The target was the bacterial bifunctional protein FolD.

Target sequence: MAAHILSGRPVVESLHARIQQVLARRAPHQGPPTLTVLLPNDPSAQAYARAIRKQFTTLSLNYRTEEIDDTLDESRFAILLKRLAEDESVTGILALQPLPKGVSRRSLARLMPPTKDVDGVSFEQQGRLAIGSPWIAPSTPLGGLILLQHYGIEVAGRHAVVIGRSPVVGRPLALLLLARDATVTICHRRTPDLAKLTRQADLLFVAAGQPHLVKPDMVAPGAVVIDFGVSVRDGRLIGDVDPAVAEVASALTPVPGGTGPVTTAVLALNLLRLAGLLEENDLFPGAP

Starting minibinder sequence: MSDDDEDEEEYRRRYDKARKQVNEELEEFLEFMRENGDSEEAEEAEEQLAMNLMNQALQRVDF

Co-folded model of the target and the binder:
């Protein structure tokens, strides 16, 4: 039997319906939450900003941009974030990469106001996640878990293998899985005999940025495989997982149309959480 | 220049290289789609892949 394909589209539709219900219940004098995107002059960042704007328009959420470039040193970047922190019309802030040349990942984590940190990049939000008490988690890994929940795929008590350790996906994903009672193995470029570990997975998450890294002989029969990668080859979109894995896995996310579309919907969900519009147990971040 | 500054400069250099490759992939994809006369489909595909593409360079560097 070929793997069940875990399309992101039904997940996005479900999330949009929930977001619209939440917005409909807000106090009549409250305006919609506002996202401010710090937008560099970079083609991929601009493509993502357009995708966010389109989805936020559909959801009737407010969307604004602040252009950034290498003329901002750390001091000026801090002034920008402080202004946005103090602006009552701004609910959440998303800093798209690349950051200005004088601004490191560490500077961003220190300077991002935790109460407006829509993608969980501040030291405070990362720290909350690390101790098992997340509030705002990064949208990409959270989207993967919300996708699994939509399809009724249990995480608790399962062996989850995560290939990748980036702060944007693999690291926070491992901590989210741990917080949800999975046994977690984290693999990366320096892992010897990668296939030995990946064959043990009930749930295999692939976020390595390496096209077709995962082959069928690396996957336990019946495993669930979640692919966070995207690359272009011969004008086609491919993931980190070889499509032949569908002959071995019980379920597999597609590329395109898997986790990617879900991420933007989860960003909107995080904005509602920052706005205080979600109940505590709504779609994960607190205790399970 | 401290050791932390040197490590950060090297990380940024590796990230900038990966980011250039990702942007070349995006340009390649869009050119291929336009050559096949599928411009509306190209816009939809760009929207669906954009989040993964933005993360892709970071995933490659941090792997």
């Amino acid at each position: 039997m070929a793997a069940h394909i875990l399309s992101g589209r039904p997940v996005v539709e479900s999330l949009h319906a929930r977001i619209q219900q939440v917005l409909a219940r807000r106090a009549p004098h409250q305006g919609p939450p506002t996202l401010t995107v710090l937008l560099p002059n970079d083609p991929s960042a601009q493509a993502y900003a357009r995708a966010i704007r389109k989805q936020f328009t559909t959801l009737s959420l407010n969307y604004r941009t602040e252009e950034i470039d290498d003329t901002l040193d750390e001091s000026r970047f801090a002034i920008l974030l402080k202004r946005l922190a103090e602006d009552e019309s701004v609910t959440g802030i998303l800093a798209l990469q690349p950051l200005p040349k004088g601004v490191s990942r560490r500077s961003l984590a220190r300077l991002m106001p935790p109460t407006k940190d829509v993608d969980g990049v501040s030291f405070e939000q990362q720290g909350r996640l690390a101790i098992g008490s997340p509030w705002i988690a990064p949208s990409t890994p959270l989207g993967g878990l919300i996708l699994l929940q939509h399809y009724g795929i249990e995480v608790a008590g399962r062996h989850a293998v995560v290939i990748g350790r980036s702060p944007v996906v693999g690291r926070p994903l491992a901590l989210l899985l741990l917080a949800r009672d999975a046994t977690v193995t984290i693999c990366h470029r320096r892992t010897p005999d990668l296939a030995k570990l990946t064959r043990q997975a009930d749930l295999l998450f692939v976020a390595a940025g390496q096209p077709h890294l995962v082959k069928p002989d690396m996957v336990a029969p019946g495993a669930v495989v979640i692919d966070f990668g995207v690359s272009v080859r011969d004008g086609r979109l491919i993931g980190d997982v070889d499509p032949a894995v569908a002959e071995v896995a019980s379920a597999l996310t597609p590329v395109p149309g898997g986790t990617g579309p879900v991420t933007t919907a989860v960003l909107a969900l995080n904005l509602l959480r920052l706005a205080g519009l979600l109940e505590e147990n709504d779609l994960f971040p607190g205790a399970p | 220049m401290s050791d932390d500054d040197e490590d950060e400069e090297e990380y940024r250099r590796r990230y900038d290289k990966a980011r250039k490759q990702v942007n070349e992939e995006l340009e390649e994809f869009l050119e291929f789609m336009r050559e096949n006369g599928d411009s509306e489909e190209a816009e939809e595909a760009e929207e669906q892949l954009a989040m993964n593409l933005m993360n892709q360079a970071l995933q490659r560097v941090d792997f």

All structures and effects on binding described here are computational predictions, not measurements.

In the first mutant, M51->G + L58->I in the binder's second helix was predicted to strengthen binding. M51 had rested against the target's Y48, G260 and T263, whereas glycine only grazed Y48. I58 kept leucine's contacts with target Q97 and V168, and binder N52 lost a hydrogen bond to the target's F228 backbone. Removing methionine may have relieved crowding, although neither substitution was tested alone. This mutant became the running best.

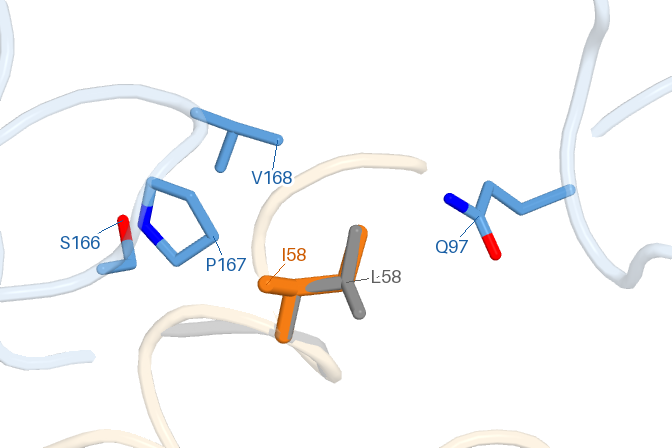
L58->I beside target Q97 and V168, with the old side chain gray, the new one orange and target residues blue. Only one of the repeated predictions is pictured each time, with dashes for its possible hydrogen bonds; the description keeps to bonds found in a majority of the models.

Y15->A + Q59->N in the binder was expected to leave affinity about the same. Alanine gave up the first helix's tyrosine contact with target P98. In the second helix, N59 exchanged glutamine's contact with target V169 for one with A208 and a hydrogen bond to S166. Gains and losses may have cancelled, and the running best stood.

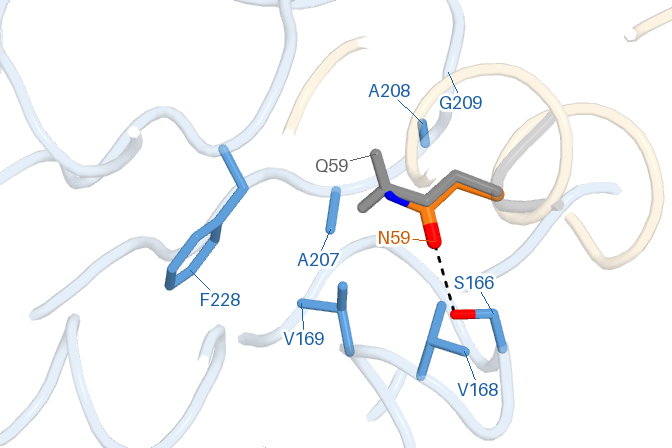
Q59->N among target S166, V169, A207 and A208.

With Y15->L + Q48->E, predicted affinity was neither raised nor lowered. Leucine also left target P98 and only brushed Q97, again suggesting that the ring was dispensable. In the second helix, E48 kept glutamine's hydrogen bond to the target's G257 backbone and traded contact with P261 for a salt bridge to R9. Neither substitution was kept.

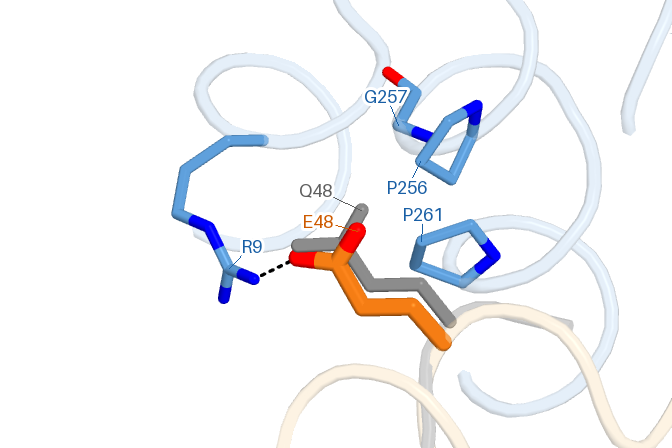
Q48->E near target R9, G257 and P261.

The combination R12->M + Q48->L + F63->D weakened modelled binding and was discarded. R12 had hydrogen-bonded to the target backbone at L99 and P100, but methionine found no lasting partner. L48 could not keep the bond to target G257. The binder's terminal F63 had nestled among target I163, H188, R189, A208, Q210 and L213; aspartate hydrogen-bonded to Q210 but lost I163, L213 and the backbone bond to R189. A small, charged group probably suited this partly hydrophobic pocket poorly, though any of the three substitutions could have contributed.

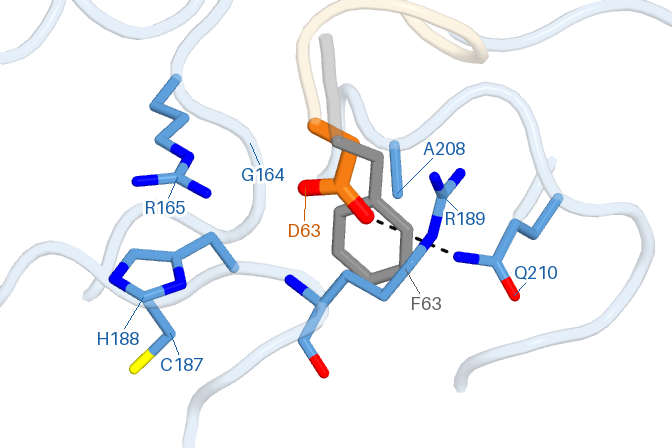
F63->D beside target R165, H188, R189, A208 and Q210.

Y15->W + E47->A was expected to lower affinity sharply. Tryptophan kept the contact with target P98 and added Q97. Alanine, in the second helix, removed E47's salt bridge to target K54, and binder N52 lost a hydrogen bond it had been making to target T259. These polar losses were plausible causes, as was a poor fit of the larger ring, but the contacts did not explain so large a drop. The running best stayed.

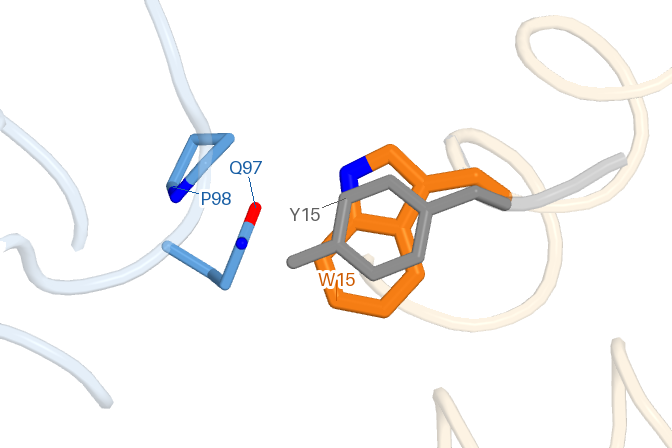
Y15->W against target Q97 and P98.

For F29->V + N52->T, predicted affinity fell relative to the running best, and the mutant was dropped. V29, in the first helix, still met target V232 and L237, though with a smaller hydrophobic side chain. T52 lay against target G229 and V230 but lacked asparagine's hydrogen bond to T259. Threonine may have been too short to reach that partner.

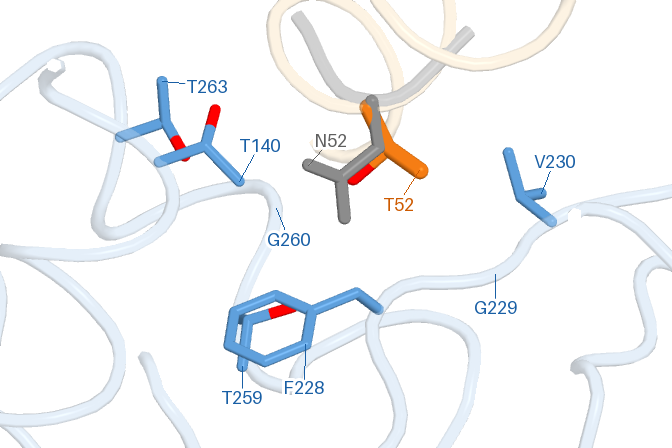
N52->T near target G229, V230 and T259.

E47->F + G51->Y in the second helix was predicted to weaken binding and was not kept. F47 touched target A51 in place of the salt bridge to K54, while Y51 leaned on target Y48. Binder N52 again lost its bond to T259, and binder L53 lost contact with target V230. A bulky residue at 51 may have displaced its neighbors, consistent with the earlier gain when glycine replaced methionine, but the missing salt bridge was an equally reasonable explanation.

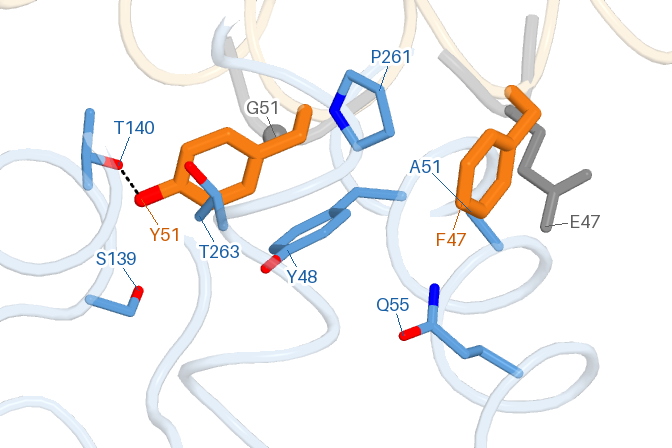
G51->Y and E47->F near target Y48, A51 and T263.

Y11->F + L26->A + E47->K was expected to lower affinity. In the first helix, F11 stayed against target R105 but had no hydroxyl to hydrogen-bond with it, and A26 lost leucine's contact with target P43. K47 made no steady contact, as might be expected of a positive charge placed near target K54. Each substitution removed an interaction, so the cost could not be assigned to one. The running best was unchanged.

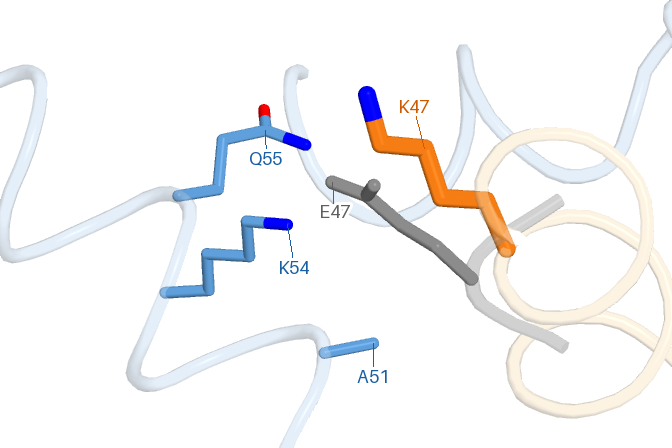
E47->K near target A51, K54 and Q55.

With L26->N + E46->K + N52->A, computed affinity was lowered, and the mutant was set aside. N26 left target P43 and hydrogen-bonded to the V232 backbone. In the second helix, K46 replaced the glutamate that had paired with target R50, and A52 kept contact with V230 but could not bond to T259. The new hydrogen bond apparently did not repay these losses.

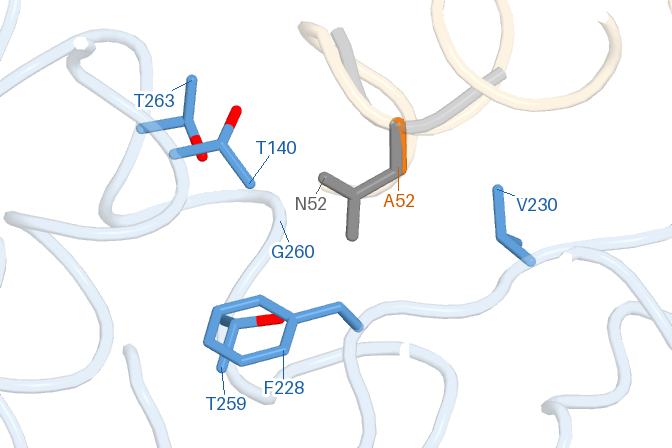
N52->A near target V230, T259 and G260.

The combination E8->D + M54->Q + Q59->M strengthened predicted binding. D8, in the first helix, stayed against target S104 and gained a salt bridge to R106. In the second helix, M54 had lain against target Y48 and L96; glutamine kept Y48, reached A45 and Q97, and hydrogen-bonded to S44 and the Q97 backbone. M59 retained target V169 and A207 and extended across A208 and G209. The exchange seemed to put an amide among polar partners and a hydrophobic chain on a largely nonpolar surface, although the individual contributions were unresolved. All three were carried forward in the new running best.

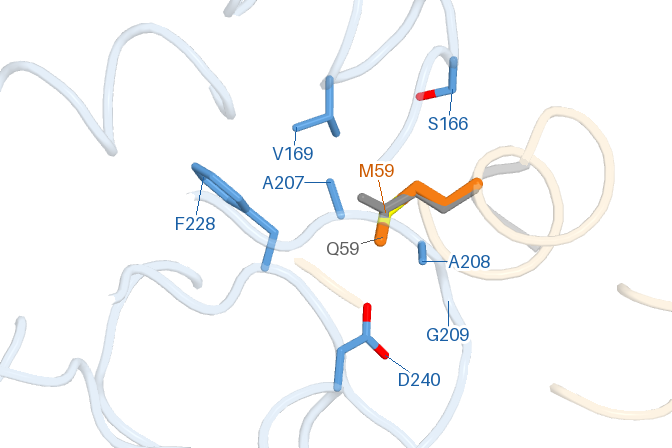
Q59->M among target V169, A207, A208 and G209.

R19->M + E27->R + E47->D was expected to leave affinity intact. In the first helix, M19 lost arginine's salt bridge to target D42 and made only glancing contacts, while position 27 had no steady partner before or after. D47 preserved the salt bridge to target K54, unlike the alanine, phenylalanine and lysine in the weaker mutants. This suggested that negative charge mattered more there than length. The running best was retained.

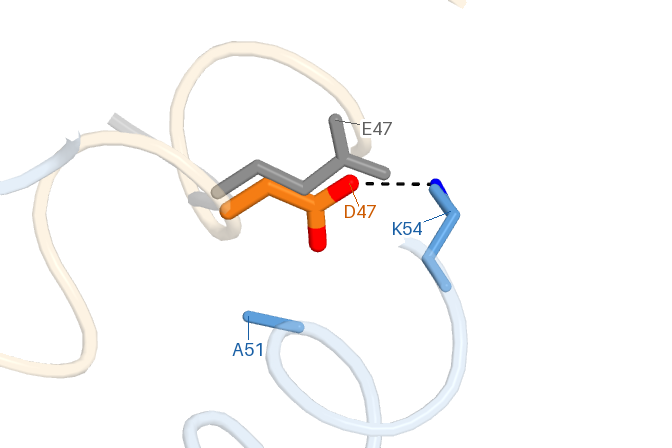
E47->D beside target A51 and K54.

For Q48->E + N55->D, predicted affinity neither rose nor fell. E48 paired with target R9 but lost the bond to G257. D55, in the second helix, reproduced asparagine's hydrogen bond to target T140 and its contacts with V168 and V169, probably because the two side chains share a similar shape and both accept hydrogen bonds. The pair was not adopted.

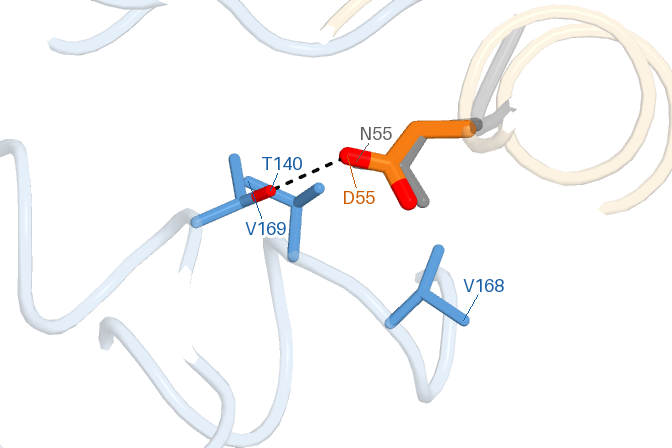
N55->D beside target T140, V168 and V169.

F32->H + N55->D left modelled binding essentially as it was. Histidine, in the first helix, lay against target G235 as phenylalanine had, suggesting that either flat ring could serve. D55 again held its bond to target T140. The running best remained in place.

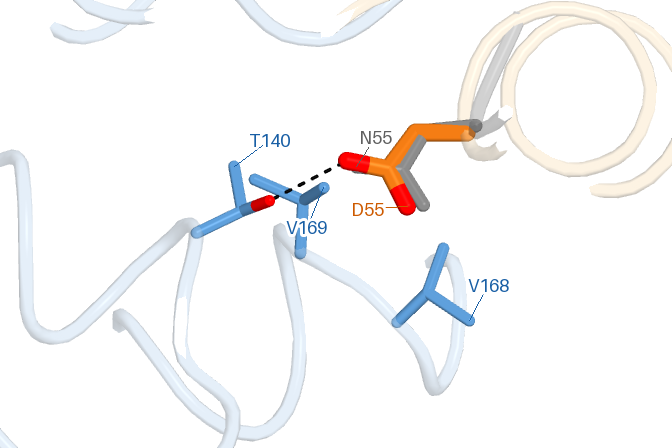
N55->D with target T140, V168 and V169.

R13->E + Q48->E was expected to make little difference to affinity. Position 13, in the first helix, had no persistent target contact with either charge. E48 lost the bond to target G257 and touched P261, this time without pairing with R9, so that salt bridge appeared unreliable. Neither substitution was carried forward.

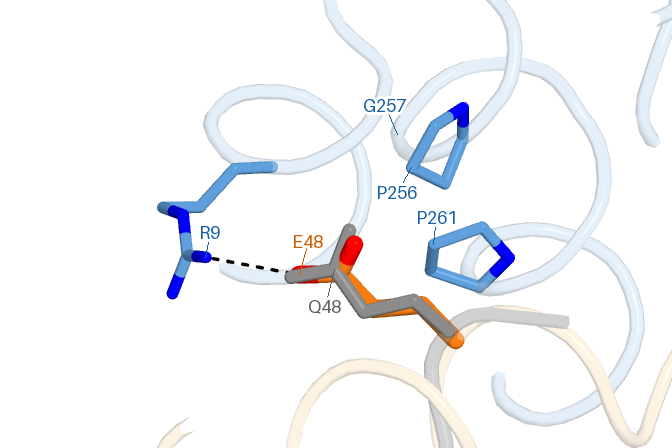
Q48->E with target R9, P256, G257 and P261.

The best design overall was therefore the tenth mutant, carrying E8->D + M51->G + M54->Q + L58->I + Q59->M. It had a confidently modelled interface and was predicted to bind more strongly than the starting design.

Final sequence: MSDDDEDDEEYRRRYDKARKQVNEELEEFLEFMRENGDSEEAEEAEEQLAGNLQNQAIMRVDF

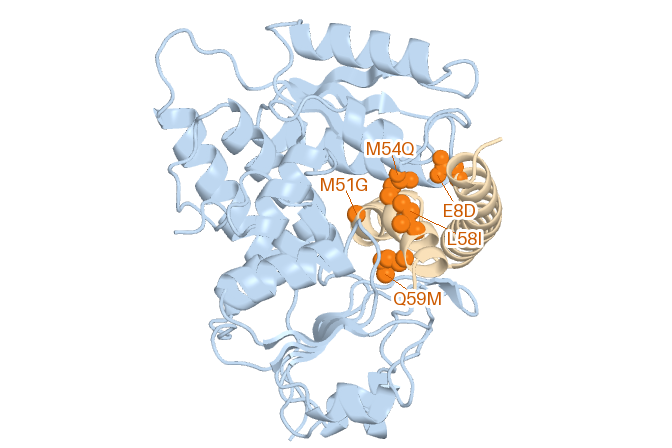
The final complex, with the target pale blue, the binder pale orange and side chains that differ from the start shown as orange spheres.

The predictions favored a binder whose second helix and tail carried much of the interface, although every preference was inferred from combined substitutions. They favored acidic residues at binder positions 46 and 47, facing target R50 and K54, and glycine at 51. Hydrogen bonds came from N52 to target T259, Q54 to S44 and Q97, and asparagine or aspartate at 55 to T140. Hydrophobic I58 and M59 covered target V168 and V169, and F63 filled the pocket lined by I163 and L213. On the first helix, the favored binder residues were D8, Y11 and R12 for polar contacts with the target's 99–106 stretch, and hydrophobic L26 and F29 against P43, V232 and L237.

Binder positions 13, 19, 27 and 32 tolerated the replacements tried, as did 15 for alanine or leucine and 48 for glutamate. The predictions argued against losing the negative charge at 46 or 47, adding bulk at 51, shortening N52 or replacing the terminal ring with an acid. Tryptophan at 15 also remained suspect.